# Designing a minibinder against a LAGLIDADG homing endonuclease domain

The surface the binder covers is a set of strands, with neighbouring loops and the edge of a helix, on a homing endonuclease LAGLIDADG domain-containing protein. It is rich in arginine and lysine, with an exposed tyrosine among them. The binder has 76 residues and meets it mainly through its third helix.

Target: MLSEDYIIGLVDGEGSFYVRLNEDIRRRNKVELKFSVKLRHQDKEILEELQKSFGCGKIYLQKDRRPNHTDCYRFEVNNKKDIAEKVIPFFEKNPPKIQSRKKDFDLFKQIADLSQMTELNMEKINLLKQEMHWGLAVYGKTVRTVGNQ

Starting binder: QEKFEYQPGEGSLKESIKDFAAELAKFIIRVDIPESVKKEFSDELDRLIAMLKNPANYDDVFEETKRLLNDVEDAQ

In silico complex, binder last:
Amino acid sequence: MLSEDYIIGLVDGEGSFYVRLNEDIRRRNKVELKFSVKLRHQDKEILEELQKSFGCGKIYLQKDRRPNHTDCYRFEVNNKKDIAEKVIPFFEKNPPKIQSRKKDFDLFKQIADLSQMTELNMEKINLLKQEMHWGLAVYGKTVRTVGNQ
Amino acid sequence: QEKFEYQPGEGSLKESIKDFAAELAKFIIRVDIPESVKKEFSDELDRLIAMLKNPANYDDVFEETKRLLNDVEDAQ
């Protein structure tokens, strides 16, 4: 199992707290949540240790067909139960150290809490999500960082 | 509550997606949700499998199959 300090450092550098709002009427799940860490193919063992440390999550091989590109592995926690019971409690105790990552976690937690309610306040959830991807909010126009799926 | 287990395969991307889809099909059968909802998930999975006839779709099919799994997990 990885130490708490190691996990915090790994997530500061390589972690992602991601929210997707589904407008497709075919999708039952209107709010998708994901915590993930993506590493190069050779670093799979670190993701296996991360999976053991959280006691949840799935590891996917992402094959890359492009020349000169390395396959990657991705550790993902997507289901709402594991996010609420495993992921969020860890980072409440062990907040990310990088300010932007900590802000993303805080917003991710608020959205996750709202998504557990029987009636979803999609307006509030959408407002919170807009703040997650704000790199610099200047002149009323949002500048978003690249990197979330 | 049923659990889905999937291990990365050593085969080609197409084979890995087919194996993932086969395990997801079994999982949809096992979960305790209404049969009409199972049919919706099964129909979507069939659509995704049909897209594999075109290699250009492999990455999209893989990502959508993961999203379908998450929908099934959240529905139980």

Nothing here is measured in a lab: every structure and outcome is computed. Mutations are always in the binder. Each variant is built on and compared with the reference, the best design up to that point.

## 1. F4Y, F20Y and E40L

F4Y with F20Y and E40L — predicted call: much worse. In the reference, loop residue F4 grazes target K58, F20 in helix 1 rests against target Y60, and E40 in helix 2 forms a salt bridge with target R28. The variant has no reliable placement on the target. Leucine cannot keep the salt bridge, but either added hydroxyl could also contribute.

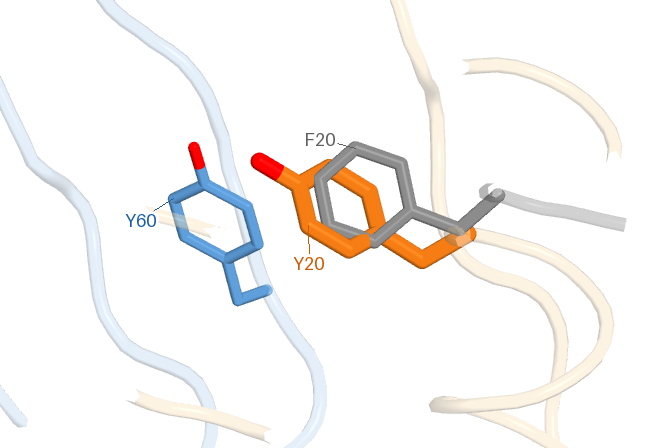
F20Y beside target Y60, with the old side chain in gray, the new one in orange and target residues in blue. Dashes in these pictures mark polar contacts in a single prediction; only those that persist from model to model count as bonds in the text.

## 2. E10D and F20H

For predicted binding, E10D with F20H is detrimental. Shortening loop residue 10 removes a faint contact with target K63, and H20 only brushes target Y60. Binder L13 and F62 also lose their packing against target K63 and Y60, respectively. A smaller, more polar ring probably covers the tyrosine less well, although E10D may share responsibility.

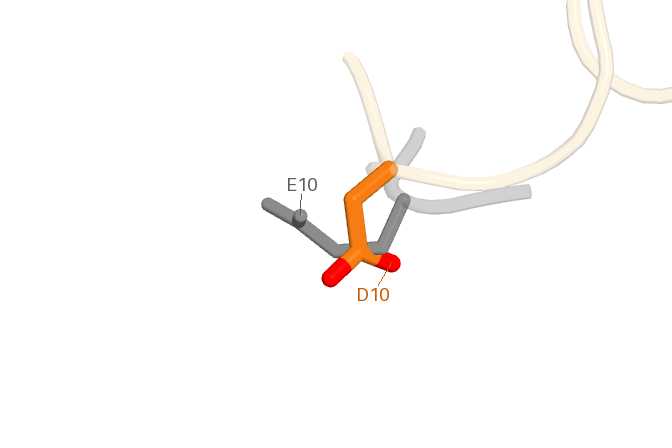
E10D, with no target residue near enough to be drawn.

## 3. Q1E and S12D

Introducing Q1E and S12D is expected to leave binding about the same. At the N-terminus, E1 turns a glancing contact with target K81 into a salt bridge, while loop position 12 loses its light touch on target K63. Binder E10 also pairs with target K44. Extra salt bridges need not help, perhaps because flexible, exposed residues are already well solvated. The starting design remains the reference.

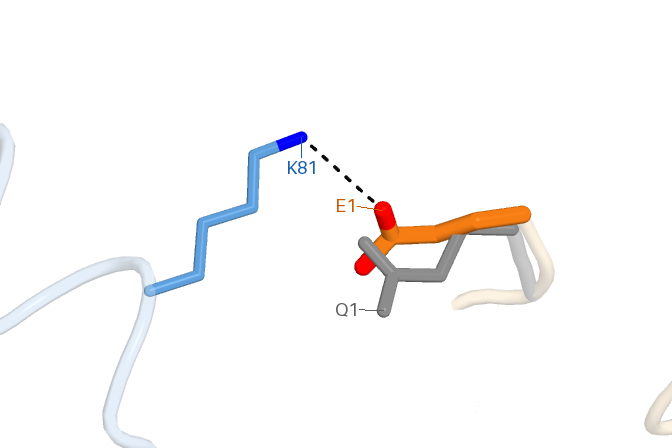
Q1E beside target K81.

## 4. P8E and D71S

P8E with D71S — predicted call: worse. Loop residue P8 only skims target I59, whereas E8 pairs with target K44 and lies against target L61. In helix 3, however, D71 has a salt bridge with target R27, and serine hardly reaches that arginine. Losing this pair, or the stiffness of proline, may outweigh the gains.

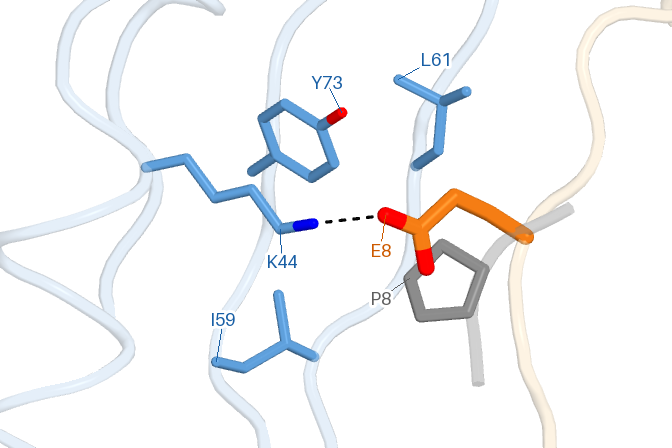
P8E with target K44, I59, L61 and Y73.

## 5. L13T and K66Q

For predicted binding, L13T with K66Q is beneficial. In helix 3, K66 lies against target Y60 and pairs with target E76, but brings its positive charge close to target R74. Glutamine keeps the tyrosine contact, gives up the salt bridge and hydrogen-bonds to R74. Replacing repulsion with a hydrogen bond plausibly helps.

The loop changes too. Binder positions 11 and 13 let go of target K63, and binder S12 gains a hydrogen bond to target R65. Neither mutation can be credited alone, and both enter the reference.

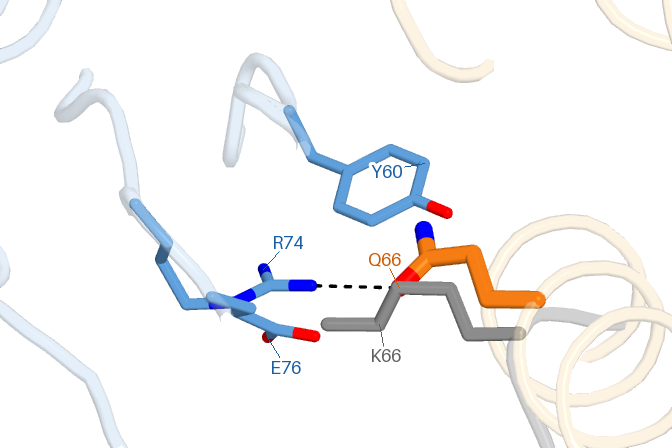
K66Q with target Y60, R74 and E76.

## 6. D74Y

Introducing D74Y is expected to lower binding sharply. Near the end of helix 3, D74 hydrogen-bonds to target N29, sits against target N79, and holds target K80 by both a salt bridge and a hydrogen bond to its backbone. With tyrosine, no dependable complex emerges. This single mutation suggests that the site needs a compact carboxylate, which a bulky neutral ring cannot imitate.

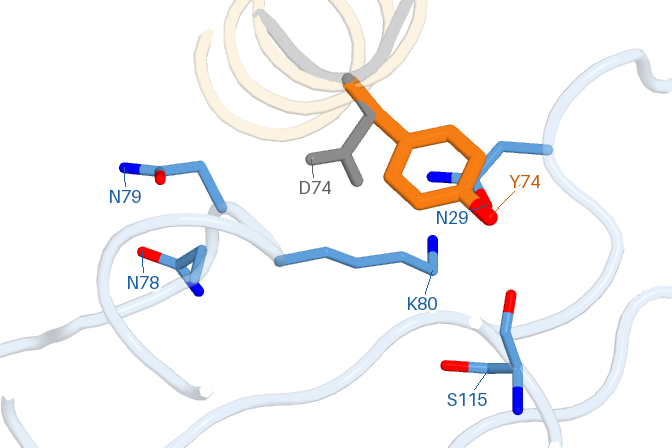
D74Y laid onto the reference pose, with target N29, N78, N79, K80 and S115.

## 7. E40Q and L69D

E40Q with L69D — predicted call: much worse. E40Q removes the charge that pairs with target R28. L69D puts a carboxylate where a helix 3 leucine leans on target K58. Although aspartate might seem a good partner for lysine, the binder's position becomes uncertain. Lost hydrophobic packing, the lost salt bridge or both could be responsible.

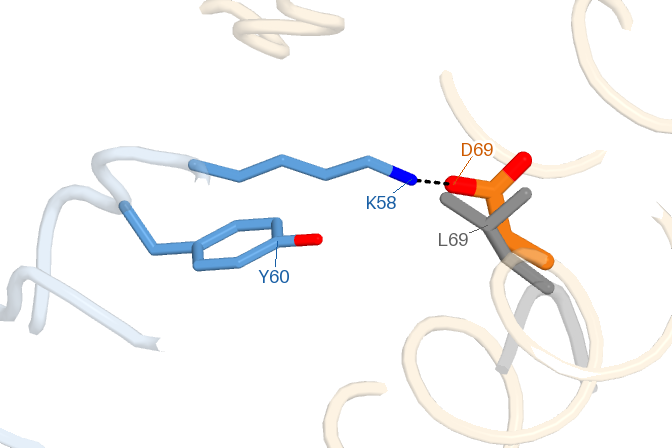
L69D with target K58 and Y60.

## 8. E10R and D59N

For predicted binding, E10R with D59N is strongly detrimental. Loop residue E10 has only marginal contact with target L61, while D59 in helix 3 forms a salt bridge with target R65. The variant finds no convincing binding mode. Both mutations make the binder more positive, which probably suits this basic surface poorly.

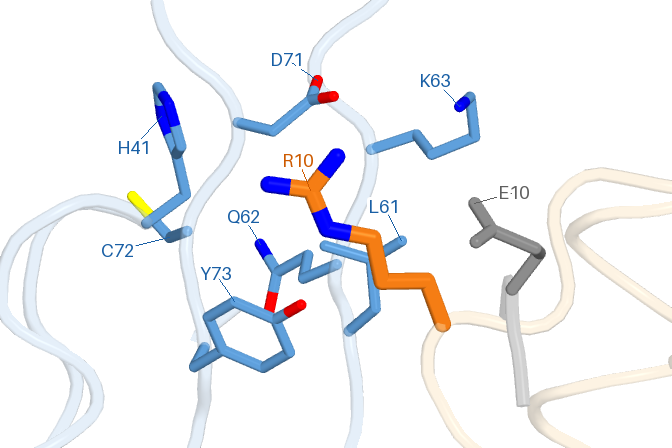
E10R laid onto the reference pose, with nearby target residues including L61, K63 and Y73.

## 9. Q1I, E63D and D74S

Introducing Q1I, E63D and D74S is expected to lower binding greatly. Q1 rests on target K81, and E63 in helix 3 has no lasting partner. Serine at 74 is small enough to fit but lacks the charge for target K80. The complex is no longer well defined. Given variant 6, D74S is the leading suspect, though it is not isolated here.

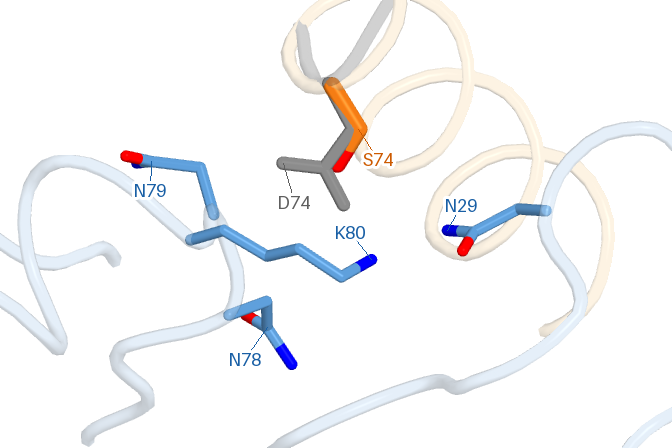
D74S laid onto the reference pose, with target N29, N78, N79 and K80.

## 10. Q66N and R67L

Q66N with R67L — predicted call: much worse. Asparagine shortens the amide that reaches target Y60 and R74. Next door in helix 3, R67 lies against target R20, hydrogen-bonds to target N22 and forms a salt bridge with target E32. Leucine would remove its like-charge proximity to target R20 and R27, but can make neither polar bond. No trustworthy pose remains, and either mutation could be the cause.

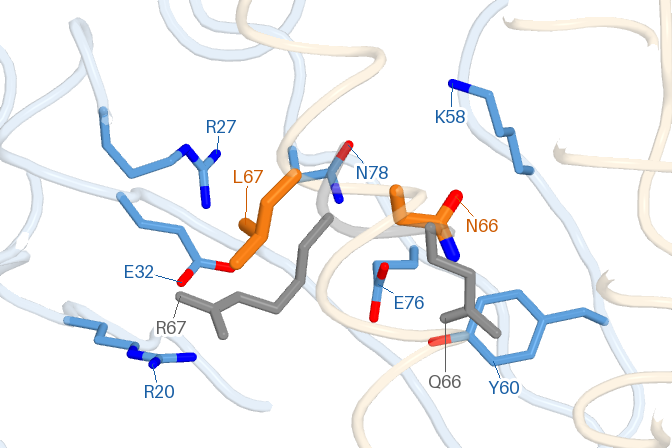
R67L and Q66N, with target residues including R20, E32 and Y60.

## 11. F62V, R67T and D74S

For predicted binding, combining F62V, R67T and D74S is highly detrimental. Valine replaces a helix 3 ring that contacts target Y60, while the other mutations remove the charges paired with target E32 and K80. The binder cannot be placed with confidence. Two of the new residues are also β-branched, which may weaken the helix, so the causes cannot be separated.

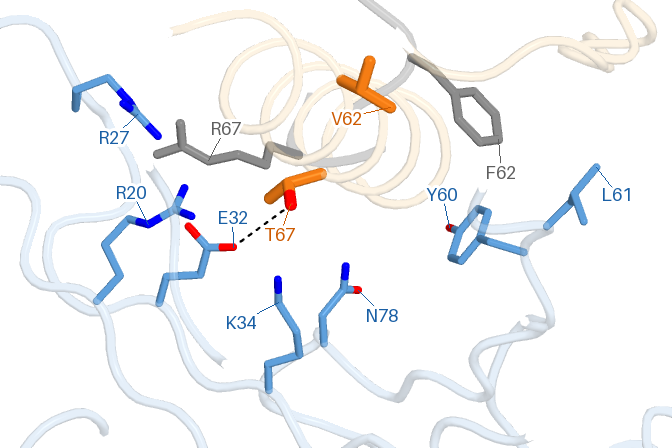
R67T and F62V, with target residues including R20, E32, Y60 and L61.

## 12. G9K

Introducing G9K is expected to raise binding. Both glycine and lysine at this loop position only graze target L61, so the contacts do not explain the gain. Replacing glycine may restrict the loop usefully, but that is conjecture. Added positive charge is evidently not penalized everywhere, and K9 joins the reference.

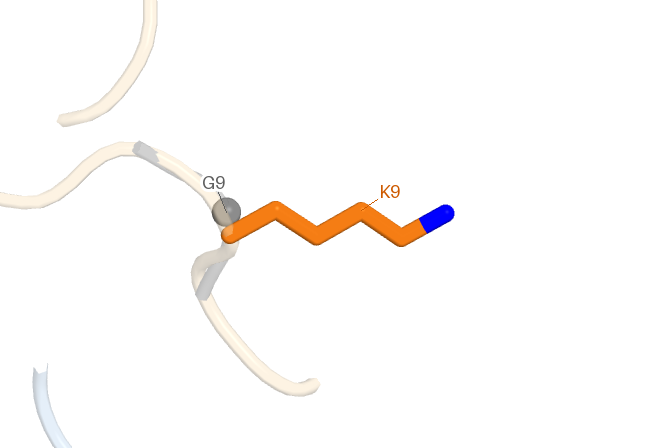
G9K, with no target residue close enough to be drawn.

## 13. Q7A, S12T and E63P

Q7A with S12T and E63P — predicted call: much worse. In the current reference, loop residues Q7 and S12 hydrogen-bond to the target's I59 backbone and R65, respectively, and E63 now pairs with target R74. The variant has no settled pose. Proline removes that charge and probably distorts helix 3, though the loop mutations may also matter.

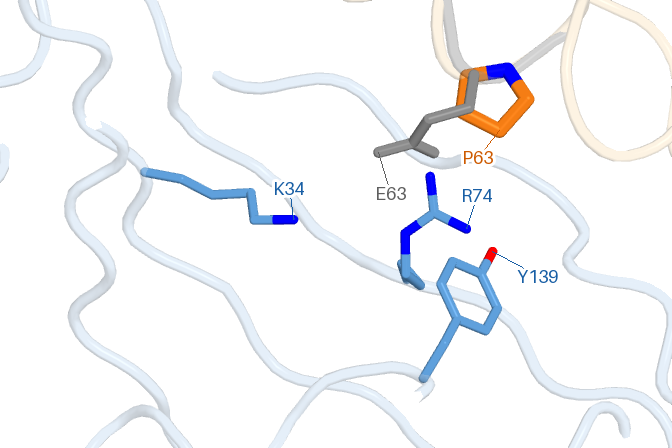
E63P laid onto the reference pose, with target K34, R74 and Y139.

## 14. Q1E and F62W

For predicted binding, Q1E with F62W is strongly detrimental. Q1 lies against target K81, and F62 now sits lightly beside target Y60 and L61. No reliable complex forms in the model. Q1E was tolerated in variant 3, on an earlier reference, so suspicion falls on tryptophan, which may crowd the interface or the binder's own core.

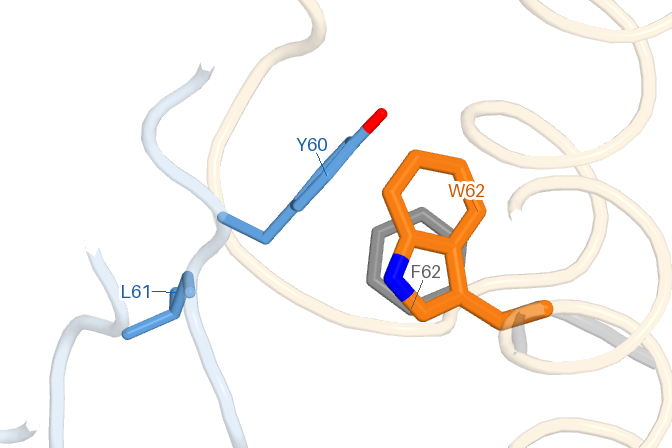
F62W laid onto the reference pose, with target Y60 and L61.

## 15. R67S

Introducing R67S is expected to lower binding drastically. Serine is too short to replace arginine's links to target R20, N22 and E32, and the binder loses its defined position. This single mutation shows that losing R67 is enough to upset the prediction, consistent with variants 10 and 11. Its bonds apparently outweigh repulsion from nearby target arginines.

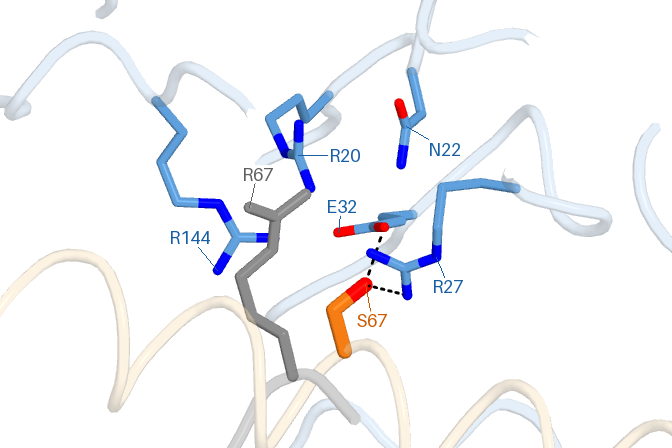
R67S with target R20, N22, R27, E32 and R144.

## 16. S16G, D19K and N70S

S16G with D19K and N70S — predicted call: better. Positions 16 and 19 in helix 1 make no persistent target contact before or after. In helix 3, S70 lies against target N78, as asparagine did. The visible change is around target K58, which trades binder L69 and E73 for packing and a backbone hydrogen bond with binder F4. This rearrangement may explain the gain, but it cannot be assigned to one mutation. All three are kept.

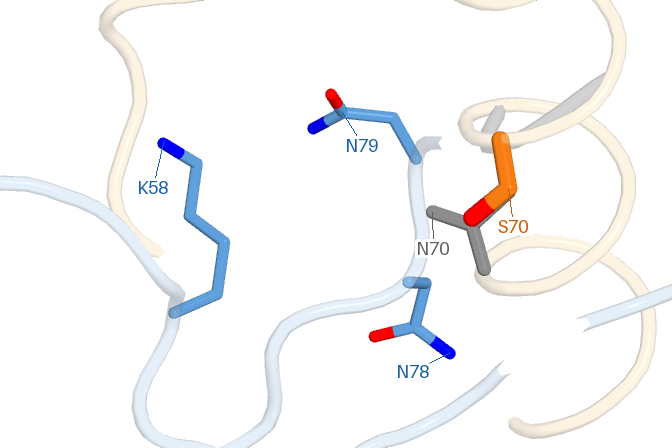
N70S with target K58, N78 and N79.

## What this target wants from a binder

Variant 16 is the best design overall, carrying G9K, L13T, S16G, D19K, K66Q and N70S. Its interface is modelled with confidence, and its predicted binding is far better than that of the start.

Final binder: QEKFEYQPKEGSTKEGIKKFAAELAKFIIRVDIPESVKKEFSDELDRLIAMLKNPANYDDVFEETQRLLSDVEDAQ

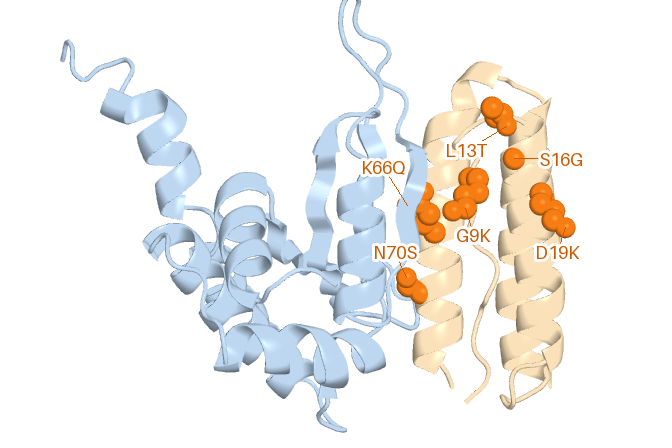
The final complex, with the target in pale blue, the binder in pale orange and side chains that differ from the start as orange spheres.

The predictions favor an interface carried by helix 3. The clearest evidence is for R67, whose long, positive side chain reaches target N22 and E32, and D74, whose compact carboxylate engages target N29 and K80.

Evidence from combined mutations supports keeping the acids E40, D59 and D71 opposite target R28, R65 and R27, respectively. It also favors phenylalanine at binder positions 20 and 62 around target Y60, and neutral glutamine at 66 beside target R74. In the N-terminal loop, F4 and Q7 hold target K58 and I59, and lysine is preferred to glycine at 9.

The changes to avoid, by these predictions, are replacing R67 or D74, neutralizing the paired acids, resizing the rings around target Y60, and placing proline in the middle of helix 3. Extra salt bridges from the flexible loop bring no evident predicted benefit.